Engineer: The target is acyl carrier protein type II from Actinomycetes, possibly a single domain of it: MTQAPLDVRAQTARLVVEVVTEILPGVDPQLIGGKRHLKDLGADSVDRVEIIAALLDRTRVDAPMSDFSDLPDIDSLIDFLSGAPR

The starting binder is a nanobody, numbered sequentially along its chain: EVQLVESGGGLVQPGGSLRLSCAASGRTSSIQLMGWFRQAPGQEREFVALIYVGSGSPDYSDSAKGRFTISRDNAKNTVYLQMNSLKPEDTGVYFCAAFVDDGRFKFYWGQGTQVTVSS

Analyst: All the structures and outcomes we discuss are computed predictions, not measurements.

Engineer: The first variant is D101S+F107L, in the binder's CDR3. Asp101 sits near the target's Asp57, and Phe107 rests against the target's Val49 and Glu50. What happens?

Analyst: Computed binding is about the same, so the starting design stays. Ser101 replaces a like-charge pairing with a hydrogen bond to Asp57, while Leu107 keeps Glu50 but loses Val49. Neighbouring contacts shift too, and the gains and losses may cancel.

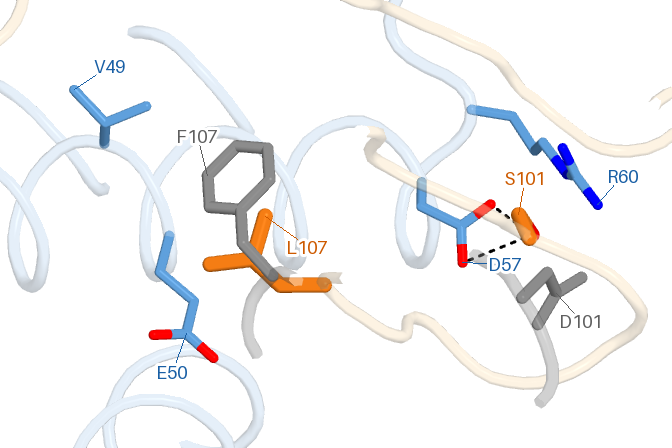
D101S+F107L near target Val49, Glu50, Asp57 and Arg60, with old side chains gray, new ones orange and target residues blue. Each close-up shows one of several predicted models, with close polar atoms joined by dashes; the text goes by what most predictions agree on, which may be fewer bonds.

Engineer: What about D101A+F107M, replacing the same acid near Asp57 and the same ring on Val49 and Glu50?

Analyst: The modelled interface holds level. Ala101 has no lasting contact, and the flexible, hydrophobic Met107 covers both of the ring's partners. Removing the negative charge brings no evident benefit in this pairing.

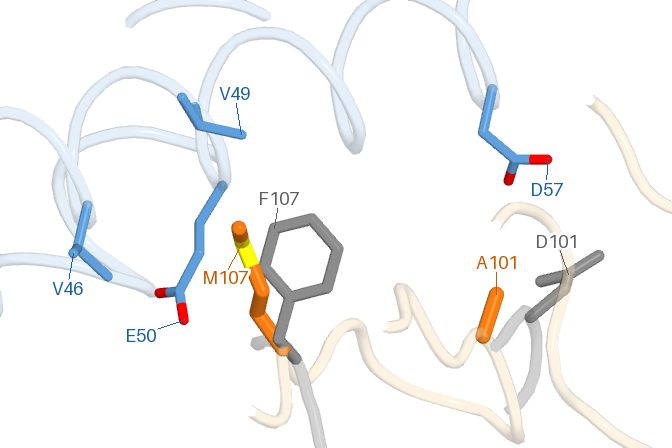
D101A+F107M with target Val46, Val49, Glu50 and Asp57.

Engineer: And F107L alone, changing only the ring that lies on Val49 and Glu50?

Analyst: Predicted binding is essentially unchanged, and we keep the starting design. Leu107 again touches only Glu50. A sizeable hydrophobic side chain seems sufficient here, even without a ring.

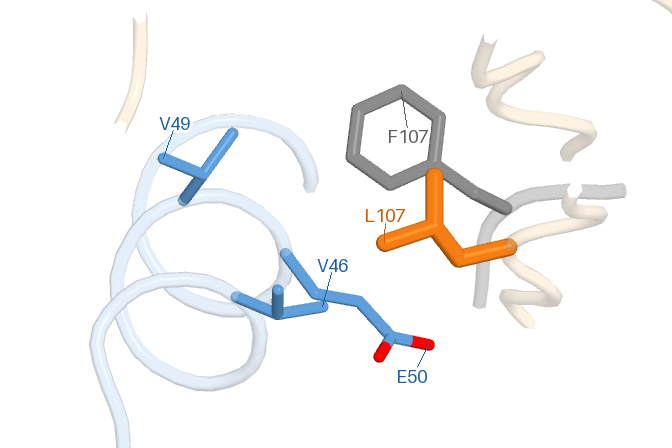
F107L with target Val46, Val49 and Glu50.

Engineer: In CDR2, binder Tyr52 hydrogen-bonds to the backbone of target Met65. Binder Asp59 bonds to the backbone of Met65 and Ser66, and also to Ser66 itself. What does Y52P+D59K do?

Analyst: It is predicted to impair binding and is dropped. No reliable bound arrangement emerges. Proline restricts the binder's backbone, and lysine cannot accept hydrogen bonds as aspartate does, so either could be responsible.

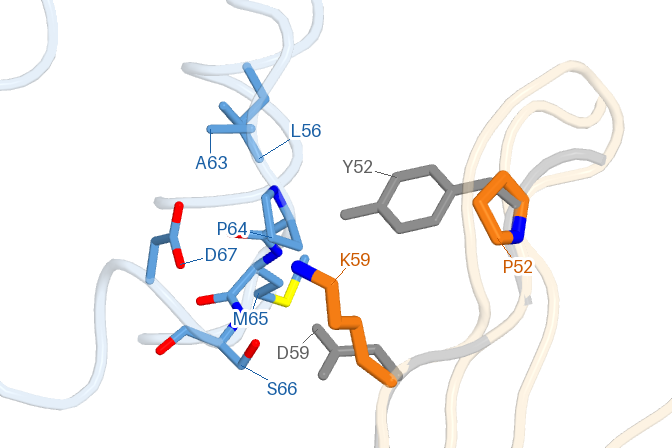
Y52P+D59K laid onto the earlier design's pose, near target Ala63, Pro64, Met65 and Ser66.

Engineer: Next is F99N+D101L. Binder Phe99 in CDR3 lies against target Ala53, Ala54 and Asp57, with Asp101 close to that same aspartate.

Analyst: Computed binding hardly moves, so nothing is carried forward. Asn99 makes no persistent contact, and Leu101 only grazes Asp57. Relief of charge repulsion might offset the lost packing, but the pair cannot establish that.

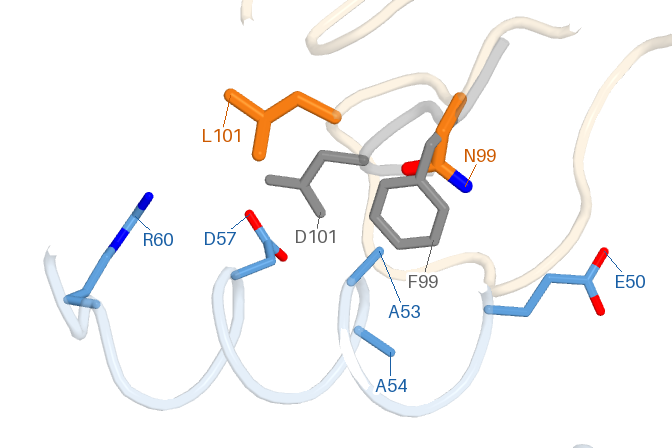
F99N+D101L with target Ala53, Ala54, Asp57 and Arg60.

Engineer: How does D101S+F105Y fare? Asp101 faces Asp57, while binder Phe105, also in CDR3, nestles among target Val19, Glu22, Ile23, Ala54 and Arg58.

Analyst: The modelled interface improves, making this the best design so far. Tyr105 keeps most of the ring's packing and hydrogen-bonds to Arg58, while Ser101 just brushes Asp57. A hydroxyl plausibly suits the charged rim of this hydrophobic patch, though neither substitution appears alone.

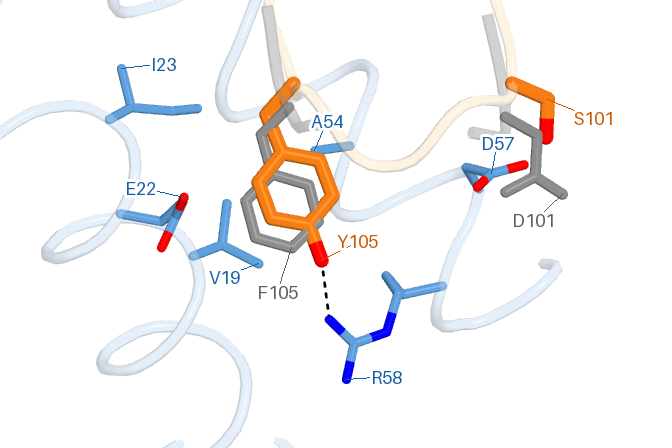
D101S+F105Y with target Val19, Glu22, Ile23, Ala54, Asp57 and Arg58.

Engineer: On that design, consider D59P+S101V. Binder Asp59 lies along target Pro64, Met65 and Ser66, hydrogen-bonding to the last two, and Ser101 is at the edge of Asp57.

Analyst: Computed binding goes down, and the variant is set aside. Its placement on the target is uncertain. Proline cannot reproduce the carboxylate's hydrogen bonds, which may explain why both variants lacking Asp59 suffer, although each carries a second substitution.

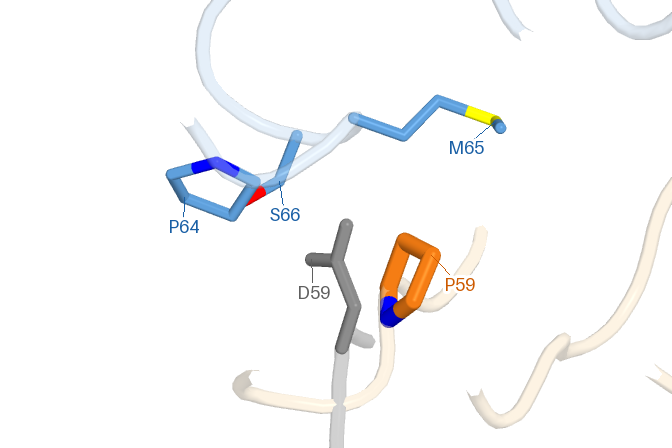
D59P with target Pro64, Met65 and Ser66.

Engineer: Then comes F99H+F107V. Phe99 covers Ala53, Ala54 and Asp57. Phe107 contacts Val49 and Glu50, and also has a backbone hydrogen bond with Glu50.

Analyst: The modelled interface deteriorates sharply, with no dependable docking, so both are left behind. Valine may be too short to fill the space that leucine and methionine can occupy. The effect of His99 cannot be separated from it here.

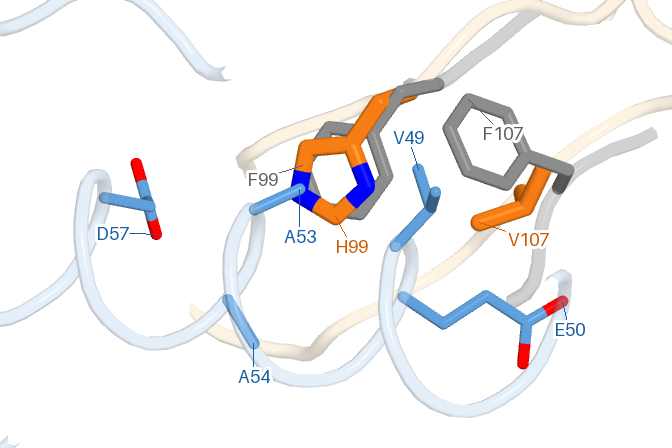
F99H+F107V with target Val49, Glu50, Ala53, Ala54 and Asp57.

Engineer: What about Q32F in CDR1? Binder Gln32 makes only glancing contact with target Asp57.

Analyst: Computed binding goes up by a large margin, and this becomes the best design so far. Phe32 lies against Leu56 and Asp57. Elsewhere, binder Leu33 reaches Ala53, Phe99 reaches Glu50, and Tyr52 gains a hydrogen bond to the backbone of target Ala63. The ring probably buries hydrophobic surface on Leu56 and helps seat the neighbouring loops.

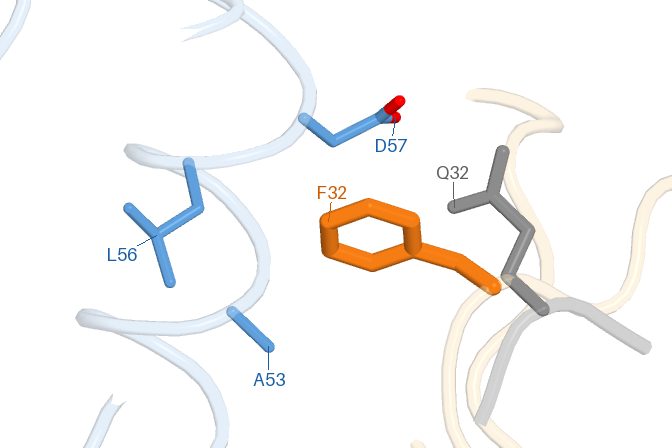
Q32F with target Ala53, Leu56 and Asp57.

Engineer: With Phe32 in place, Phe99 sits over Glu50, Ala53 and Ala54. What follows from F99V?

Analyst: It is predicted to impair binding severely, so Phe99 stays. The model finds no convincing complex. A short, branched side chain may fit poorly over the two alanines. Size cannot be the whole explanation, since asparagine is tolerated alongside Leu101 in the starting design.

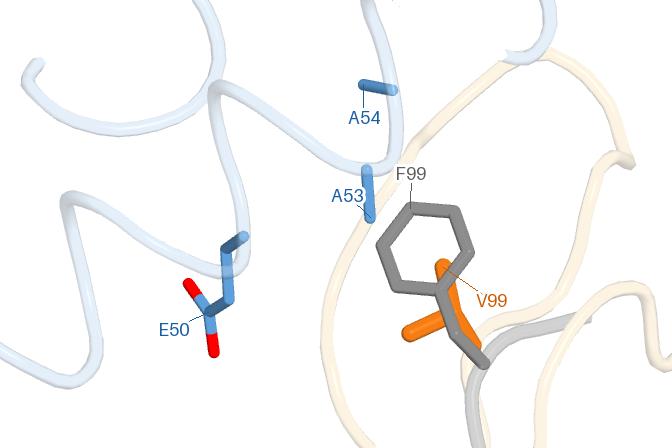
F99V with target Glu50, Ala53 and Ala54.

Engineer: Binder Lys106 in CDR3 leans on target Glu50 and forms a salt bridge with it. What does K106Y give?

Analyst: Computed binding falls steeply, and the lysine is retained. Tyr106 finds no stable partner. Although Tyr105 gains hydrogen bonds, Phe32 loses Leu56, framework Phe37 loses target Val46, and Tyr52 loses Ala63. The charge pair likely helps hold the wider interface in register.

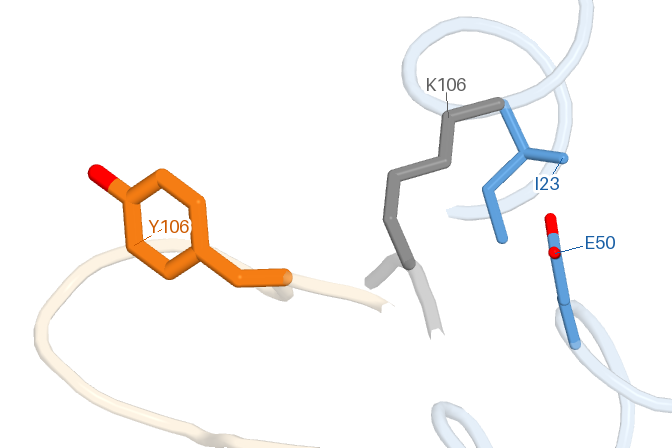
K106Y with target Ile23 and Glu50.

Engineer: Now L33M+S101A. Leu33 in CDR1 touches Ala53, and in this design Ser101 hydrogen-bonds to Asp57.

Analyst: The modelled interface deteriorates greatly, and neither is kept. Met33 reaches both Ala53 and Met65, but Ala101 cannot make the hydrogen bond, and Phe99 loses Glu50. The missing hydroxyl may matter, yet Ala101 is tolerated in an earlier variant, so methionine could equally be the cause.

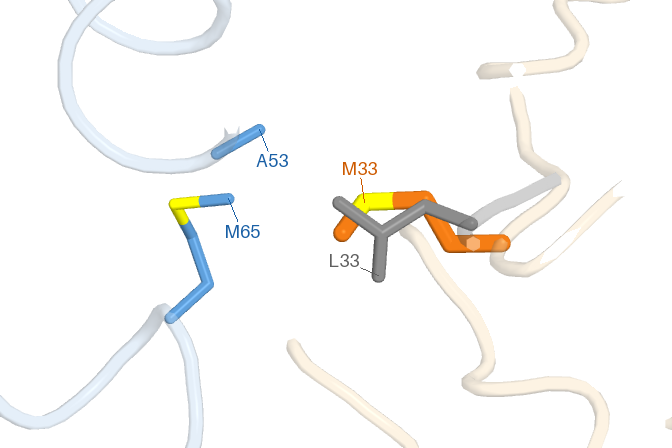
L33M with target Ala53 and Met65.

Engineer: How about F107N, where the phenylalanine packs against Val49 and Glu50 and has its backbone bond with Glu50?

Analyst: Predicted binding goes down drastically, and Phe107 remains. The binder has no well-defined position on the target. A small polar amide probably makes a poor cover for Val49 and the carbon chain of Glu50, consistent with the tolerance for larger hydrophobic residues.

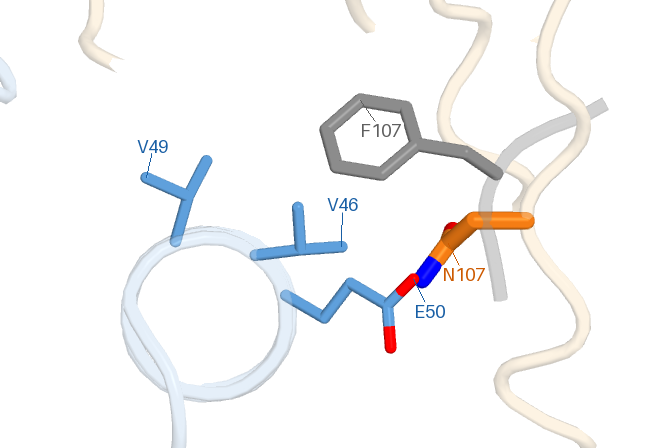
F107N with target Val46, Val49 and Glu50.

Engineer: The next substitution is F32L, at the ring that spans Leu56 and Asp57.

Analyst: This is predicted to impair binding, so we keep phenylalanine. Leu32 still touches Asp57 but misses Leu56, and the bond from Tyr52 to Ala63 disappears. As with glutamine, the side chain fails to cover Leu56, suggesting that the ring's reach and shape matter beyond hydrophobicity.

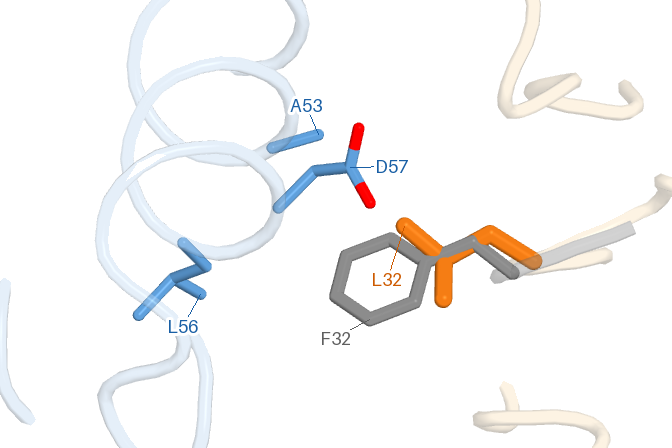
F32L with target Ala53, Leu56 and Asp57.

Engineer: What happens with Y52Q+F99H? Tyr52 bonds to the backbone of Ala63 and Met65, and Phe99 contacts Glu50, Ala53 and Ala54.

Analyst: The modelled interface improves, and both substitutions join the best design so far. Gln52 keeps only the Ala63 bond. His99 packs against both alanines and Asp57, and hydrogen-bonds to that aspartate. Tyr105 adds a bond to target Glu18, and Phe107 reaches Ala53. A polar ring plausibly suits alanines bordered by an acid, though the credit belongs to the pair. The result also points toward Val107 as the problem in the earlier His99 variant.

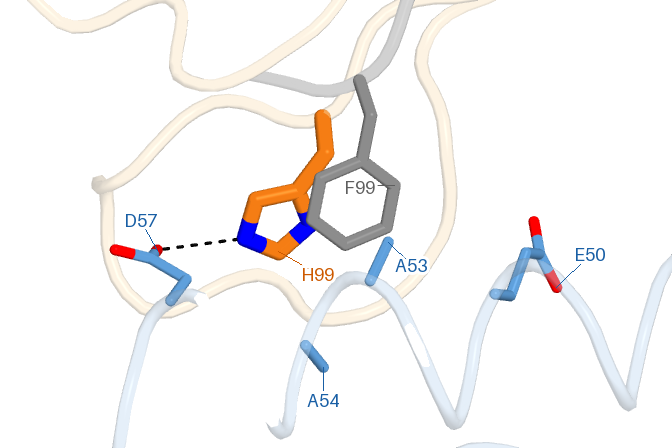
F99H with target Glu50, Ala53, Ala54 and Asp57.

Engineer: From there, take Q52R+K106R. Gln52 has its bond to the Ala63 backbone, and Lys106 its salt bridge with Glu50.

Analyst: Computed binding stays about level, so the best design so far stands. Arg52 preserves the Ala63 bond. Arg106 pairs with both Asp47 and Glu50, and touches Ile23 while bonding to its backbone. Asp59, however, loses its bond to the Ser66 backbone. Either positive residue seems to serve at 106, and the added contacts bring no net gain.

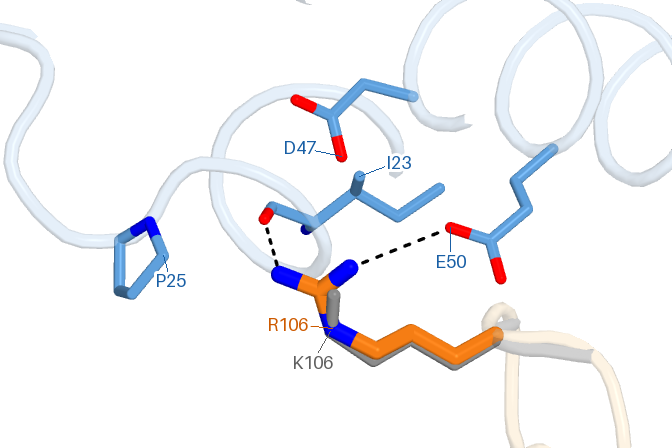
K106R with target Ile23, Pro25, Asp47 and Glu50.

Engineer: And L50Y+S101Y? Binder Leu50 in CDR2 rests on target Met65, while Ser101 hydrogen-bonds to Asp57.

Analyst: The modelled interface deteriorates badly, leaving no trustworthy bound structure, and the variant is discarded. Two bulky rings may crowd the interface, but there are no reliable contacts to show which is responsible.

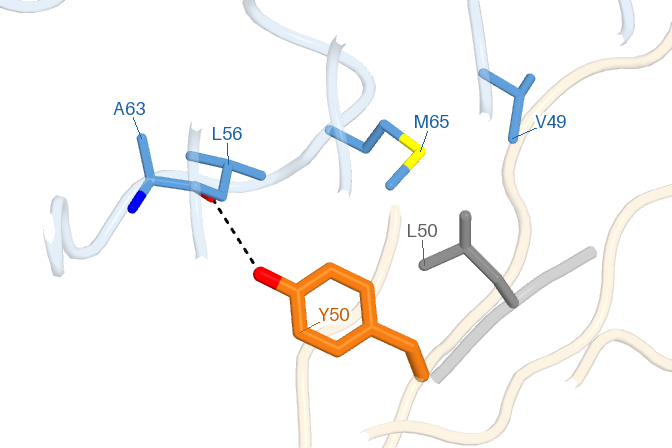
L50Y with target Val49, Leu56, Ala63 and Met65.

Engineer: Which design is best overall?

Analyst: The one carrying Q32F+Y52Q+F99H+D101S+F105Y. Its interface is confidently modelled, and its predicted binding is far better than the start's. Its sequence is: EVQLVESGGGLVQPGGSLRLSCAASGRTSSIFLMGWFRQAPGQEREFVALIQVGSGSPDYSDSAKGRFTISRDNAKNTVYLQMNSLKPEDTGVYFCAAHVSDGRYKFYWGQGTQVTVSS

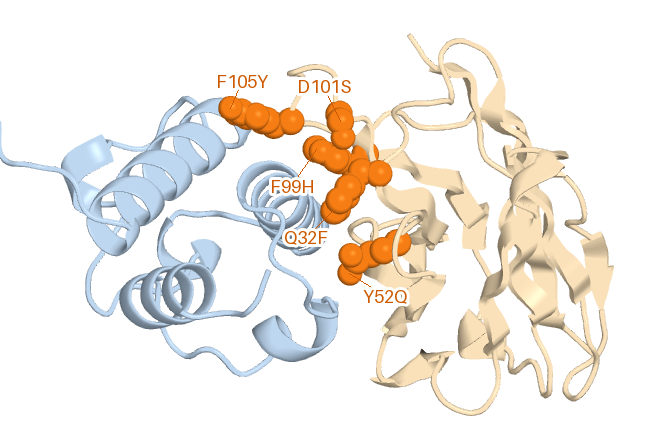
The final complex, with the target pale blue, the binder pale orange and side chains that differ from the start as orange spheres.

Engineer: What does this target want from a binder?

Analyst: The predictions favor hydrophobic cover along the target's Val46 to Asp57 stretch, with polar partners for its acids. The clearest individual preferences are an aromatic ring at binder position 32 over Leu56, a positive charge at 106 facing Glu50, and a sizeable hydrophobic residue at 107 over Val49 and Glu50. Framework Phe37, Phe47 and Trp109 cover the target's Val46 and Val49, although those positions are never varied.

With support only from paired substitutions, the predictions also favor histidine at 99 and serine at 101 beside Asp57, and tyrosine at 105 between the Val19 and Ile23 patch and Arg58. Toward the target's Ala63 to Ser66 segment, they favor a hydrogen-bonding side chain at 52 and the original aspartate at 59.

They disfavor valine at 99, leucine at 32, an uncharged ring at 106 and a small polar residue at 107. Combinations that put proline in CDR2, valine at 107, methionine at 33, or tyrosines at 50 and 101 also fare poorly in the models, though the blame there cannot be pinned on one residue.